# Nanobody design review: a nuclear transport factor 2 family protein from Paenibacillus

Target sequence: MSVYYSQQIDNVERNGKAPYDKITLLVRNQCPQQSNLLVRLTANDAVFAQHLHRLMPTGVPNAEVQLSDIRLIGGKIVVQLFTTISGRHPLDVILRVYNRRGHIIHEWGMLSFTEITG

Starting nanobody (VHH): QVQLQESGGGLVQAGGSLRLSCAASERIVSTYAMGWFRQGPGKEREFAAAILRRDGITYYADSVKGRFTISRDNDKNTVYLQMNSLKPDDTAVYYCAALKSFSFLYGRYSPEPAYWGQGTQVTVSS

Computed backbone of the complex, before any changes:
């Protein structure tokens, strides 16, 4: 099992408004084995959303999942990815962060995530 | 092993056009957002253009907007920079880069390159 953390999204409210509205997340399995994927979103270290998916082997239908319109709450946001497959580069990821006007503020690939092993 | 190789640079008259290519190893062009940067004589390397993954949304520095066009061909694993209406101030070494992240925050672009090409010289004469 591997755990990956996004960079922190600073969504702290000011005057009752948080600057970022939503994310989209595309995760693709790059391994020949099936994987379970848990996507967890935290704000100030408290979980506010979780998504569980099964990713089929690479090259097979349903080897990827797209999570669209995941709404953010205020706070310091982290996206966590838990996968049942470990090894060299098991996932490809596109994380996009949008402001309240629908503009892309960040696009982060897999190399921007931090892996926690052990 | 990631390799990026620029080509298409050279000497061109002011007002002319030039097309740069960046051939990448593996599936780099579909795996990363891609960018072009340039470094003029005595100047810092600066962002010129970027193209995002998936839907191909593009961004341009103000100094090149309307004159330069970034594009890509995922099947050929190649990124292009079409440069029109060239000016002497466009003289620079142009670098292709694969980006691990790209941000637009507080009106400023913040590309974060992971891999660089070796550069190709573009010289625009008056």

The site is a patch of the target's β-sheet and the residues bordering it. The binder's CDR3 makes backbone hydrogen bonds along target I105, E107 and G109, while CDR2 covers target L26, D92, I94 and R96. Binder Y32, K100 and Y115 gather around target L111.

All structures and binding changes here come from computational prediction, and none is measured. Residues are numbered sequentially along each chain, without an antibody numbering scheme. Each variant is built on the current lead, initially the starting nanobody, and compared with it.

## CDR2 and the surrounding loops

Carrying Y59I, the modelled complex appears far less stable than the starting one. Binder Y59 only grazes target I104, yet with isoleucine there the nanobody has no reliable placement. So small a contact does not explain the loss, though the tyrosine may help support the binder's own structure.

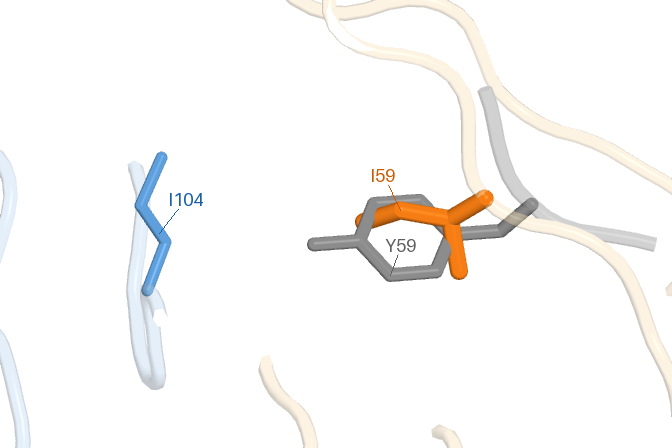
Binder substitution Y59I beside target I104, with the old side chain in gray, the new one in orange and target residues in blue. These views use one predicted model apiece and draw its polar contacts as dashes; some don't hold up in repeat predictions, and the text doesn't count them.

In terms of predicted binding, Y32I/D55S/F104Y is a large step backward. In the lead, binder Y32 rests against target L111, binder D55 forms a salt bridge with target R96, and binder F104 pairs its backbone with target I105. The variant cannot be placed with confidence. Losing the ring at 32 or the charge at 55 could matter, but the three effects cannot be separated.

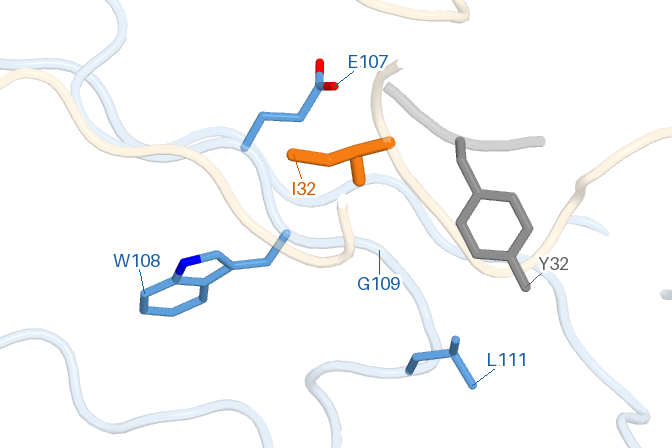
Y32I near target E107, W108, G109 and L111, with the variant laid onto the earlier design's pose.

R53A, when compared with the current lead, produces much tighter predicted binding. The arginine forms a salt bridge with target D92 and a hydrogen bond to the backbone of target V93. Alanine gives up both, but keeps the packing against target I94 and the backbone hydrogen bonds to target R96 and E107. Binder T31 also comes to lie against target D92.

One reading is that the long, charged side chain costs more to accommodate than its polar bonds return, and that a methyl group lets the loops settle closer. R53A becomes the current lead.

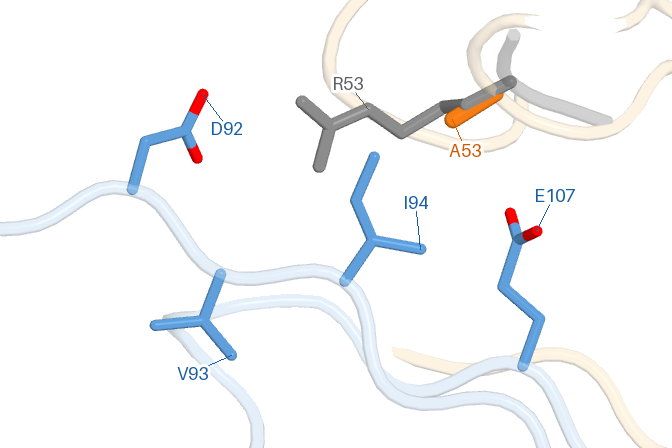
R53A among target D92, V93, I94 and E107.

Applied to this lead, Y32F/A33D/L105M is predicted to be highly detrimental, and no dependable pose emerges. Beforehand, binder Y32 contacts target L111, binder A33 sits at the edge of target E107, and binder L105 leans on target I105. Aspartate at 33 would put one negative charge beside another. That is a plausible cause, although the other two substitutions may contribute.

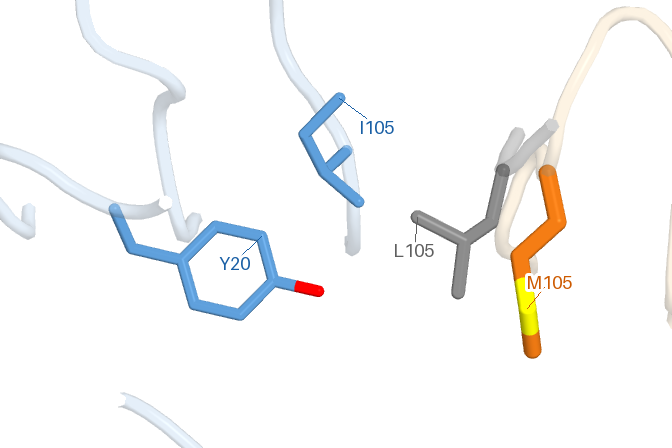
L105M near target Y20 and I105, with the variant superimposed on the earlier design's pose.

Next to the current lead, D55G/A114S/Y115L is expected to bind the target less well. Glycine at 55 removes the salt bridge to target R96, and leucine at 115 fails to keep the tyrosine's hold on target L111. Serine at 114 merely brushes that target leucine, as alanine does. Either lost contact could account for the decline.

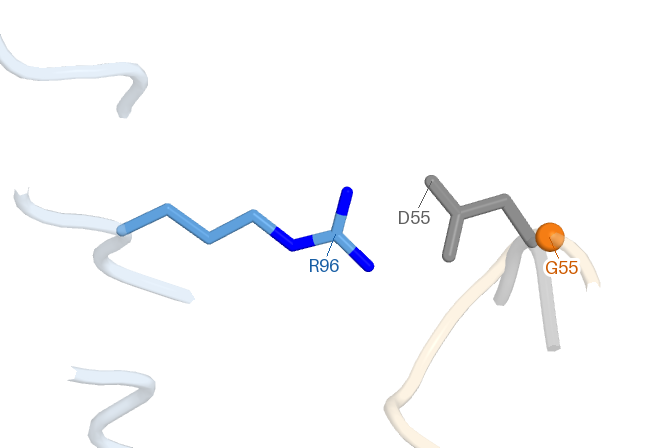
D55G opposite target R96.

## The strand from I105 to L111 and its neighbors

The predicted grip of the S103D variant on the target loosens. Binder S103 lies against target H106 and hydrogen-bonds to it. Aspartate keeps both interactions and adds a hydrogen bond to target W108, while binder F104 gains packing against target I104 and I105. The added contacts do not explain a decline. Possibly the cost of stripping water from a carboxylate outweighs them in a spot better suited to a small, neutral group.

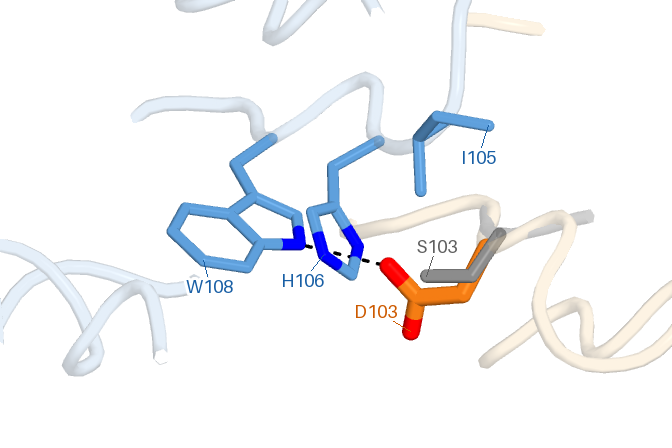
S103D alongside target I105, H106 and W108.

With Y32R, the computed complex appears less stable than that of the current lead. Arginine still reaches target L111, but the contact between binder T31 and target D92 disappears. A flexible, charged chain probably makes a poorer partner for leucine than an aromatic ring does, and it may hold CDR1 less firmly.

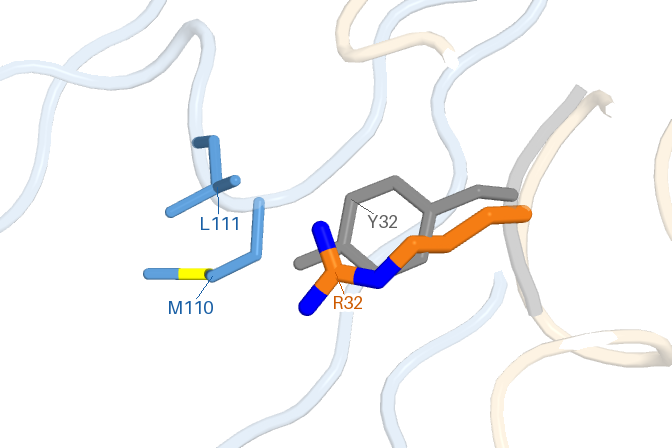
Y32R next to target M110 and L111.

For predicted binding, L105E is an improvement over the current lead. The binder's leucine offers only nonpolar contact with target I105. Glutamate preserves that contact, presumably through its methylene groups, and adds a hydrogen bond to target Y20. A carboxylate is a good acceptor for a tyrosine hydroxyl, so this side chain seems to serve both neighbors. The lead now carries R53A/L105E.

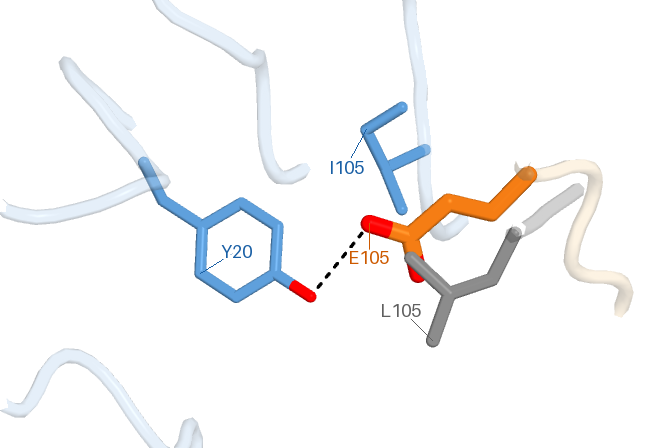
L105E with target Y20 and I105.

Compared with that lead, A33R/R54E/F104R yields tighter modelled binding. Where binder A33 hardly reaches target E107, arginine lies against it and forms a salt bridge. At binder position 54, glutamate keeps the arginine's contact with target L26, extends it to target I94 and forms a salt bridge with target R28. Binder R104 makes the same backbone hydrogen bond to target I105 as the phenylalanine it replaces.

The two new charge pairs are a likely source of the gain, but no substitution is tested alone, so the credit belongs to the set. All three join the current lead.

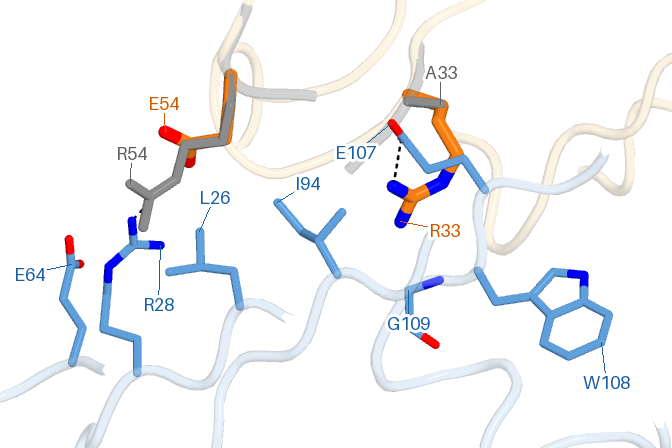
R54E and A33R, with target residues including L26, R28, I94 and E107.

## Contacts at H106, E107 and L111

In this background, L52E is predicted to be strongly detrimental to binding. Binder L52 sits against target E107, and with glutamate in its place the model finds no convincing arrangement of the complex. The likely problem is the exchange of a nonpolar contact for a negative charge right beside the target's carboxylate.

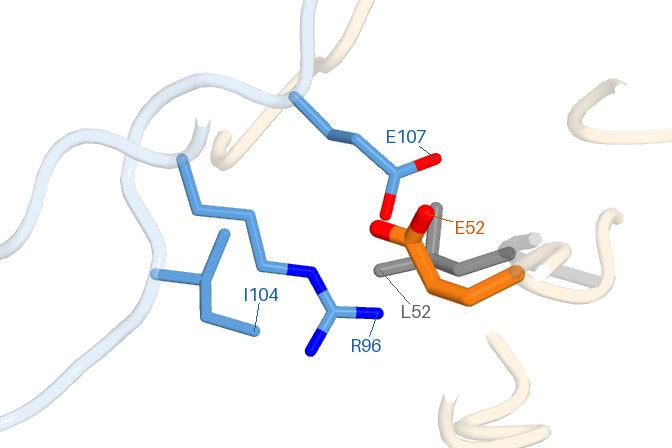
L52E near target R96, I104 and E107, with the variant laid onto the earlier design's pose.

Beside the current lead, the S103F variant is predicted to bind far worse. Phenylalanine lies against target I105 and H106 but cannot make serine's hydrogen bond to the histidine. Binder E105 also loses both its hydrogen bond to target Y20 and its contact with target I105, which suggests that the ring displaces this part of CDR3. Together with S103D, this points to a position that prefers a small, uncharged, polar residue.

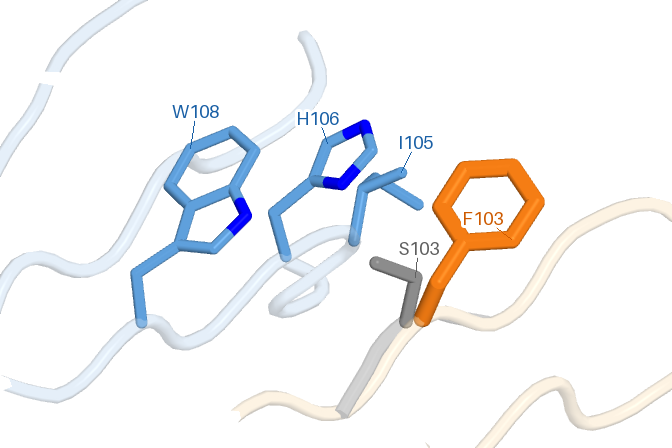
S103F alongside target I105, H106 and W108.

The modelled grip of the L52G variant loosens sharply. Glycine makes no lasting contact with the target, and the neighboring binder A53 loses its packing against target I94 and its backbone hydrogen bonds to target R96 and E107. Since glycine adds no charge, repulsion cannot be the whole story at position 52. The leucine's nonpolar bulk appears to hold CDR2 in place.

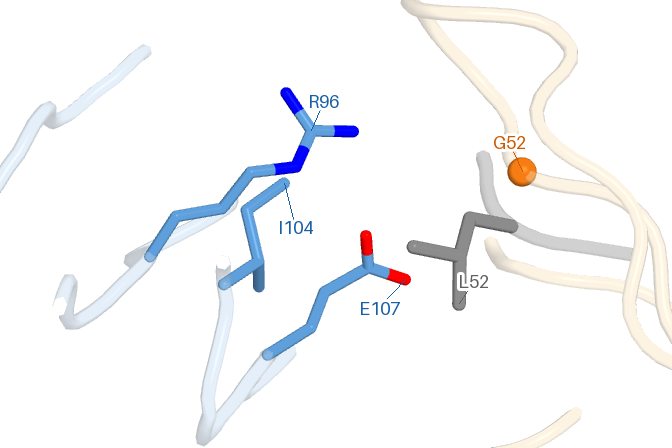
L52G near target R96, I104 and E107.

## The L111 patch and the D92 side of the sheet

Carrying K100T, the predicted complex appears less stable than that of the current lead. Like lysine, threonine makes a backbone hydrogen bond with target G109 and lies against target L111. These unchanged contacts leave the decline unexplained, though lysine's longer chain may cover the leucine better.

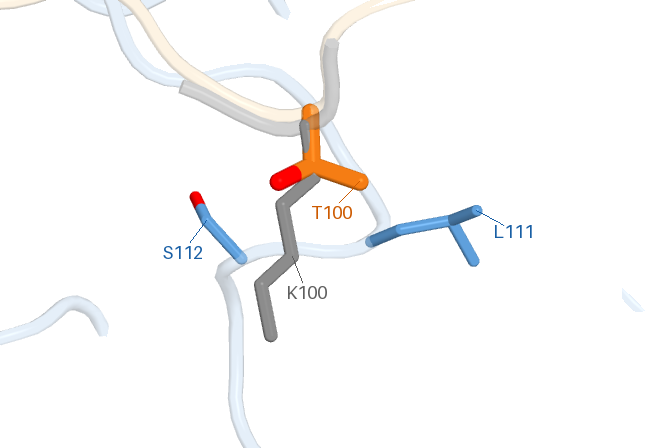
K100T beside target L111 and S112.

In terms of computed binding, T31K is neither a clear gain nor a clear loss. In the current lead, binder T31 only skims target R28, D92 and I94, and lysine makes similarly faint contact with target Q30, D92 and I94. No salt bridge forms with the aspartate, so a nearby opposite charge is apparently not enough. The lead keeps its threonine.

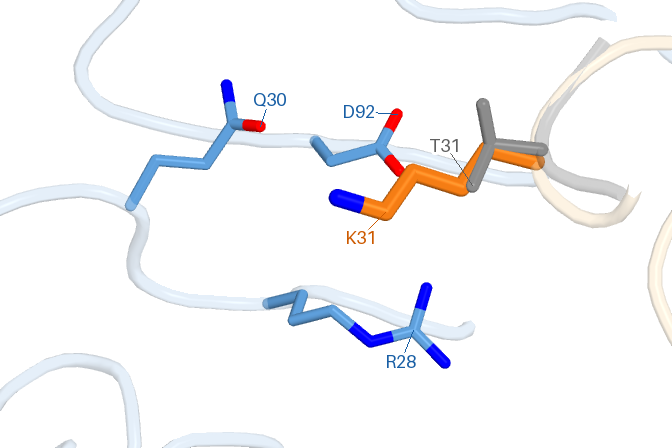
T31K near target R28, Q30 and D92.

T31I/L52A/I57W, set against the current lead, produces far looser predicted binding, with no trustworthy pose. In the lead, binder T31 has only the faint contacts just described, binder I57 grazes target R96 and I104, and binder L52 rests on target E107. Shortening the leucine is a reasonable suspect given L52G, but the bulky tryptophan or the change at 31 could also be responsible.

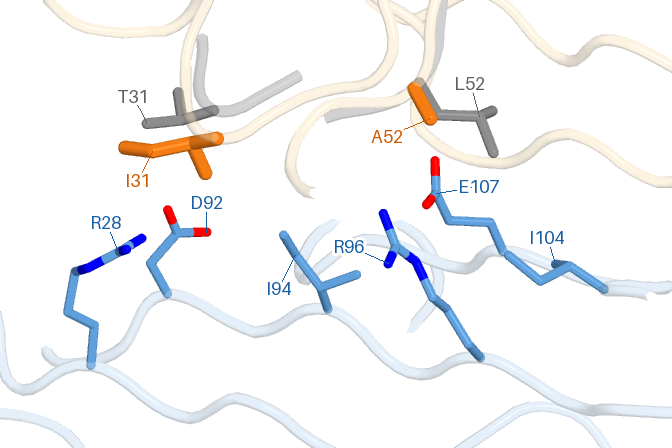
L52A and T31I near target R28, D92, I94, R96, I104 and E107, with the variant superimposed on the earlier design's pose.

## The resulting design and what the predictions favor

The best design overall carries A33R/R53A/R54E/F104R/L105E. Its interface is modelled with confidence, and it is predicted to bind far better than the starting nanobody.

Final sequence: QVQLQESGGGLVQAGGSLRLSCAASERIVSTYRMGWFRQGPGKEREFAAAILAEDGITYYADSVKGRFTISRDNDKNTVYLQMNSLKPDDTAVYYCAALKSFSREYGRYSPEPAYWGQGTQVTVSS

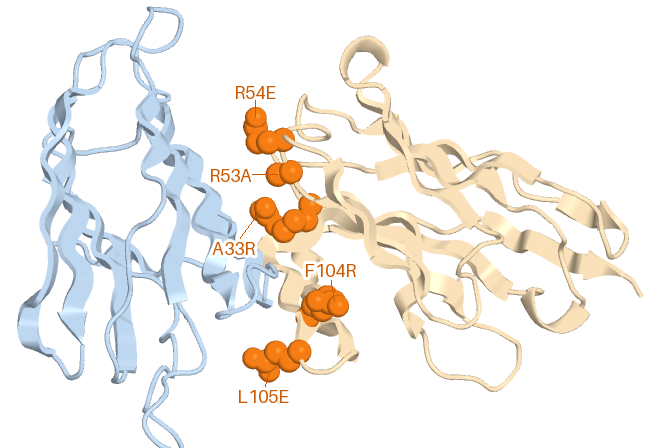
The whole final complex, with the target in pale blue, the binder in pale orange and the side chains that differ from the start as orange spheres.

The predictions favor a binder whose CDR3 pairs with the target strand through backbone bonds from positions 100, 102 and 104. Along that loop they prefer lysine to threonine at 100, a small neutral serine at 103 facing target H106, and glutamate at 105 reaching target Y20. Target L111 is covered by binder Y32, K100 and Y115, although the case for keeping Y115 rests on a combined variant.

In CDR2, the models favor nonpolar leucine at 52 against target E107 and small alanine at 53 against target I94. The best design also matches the target's charges, with binder R33 opposite target E107, binder E54 opposite target R28 and binder D55 opposite target R96. None of these pairs is tested in isolation.

The predictions argue against an acid or glycine at binder position 52, arginine at 32 or 53, and a negative charge or bulky ring at 103. They also favor keeping binder Y59 despite its slight contact. An added salt bridge or hydrogen bond seems worthwhile only when the side chain making it suits the space it occupies.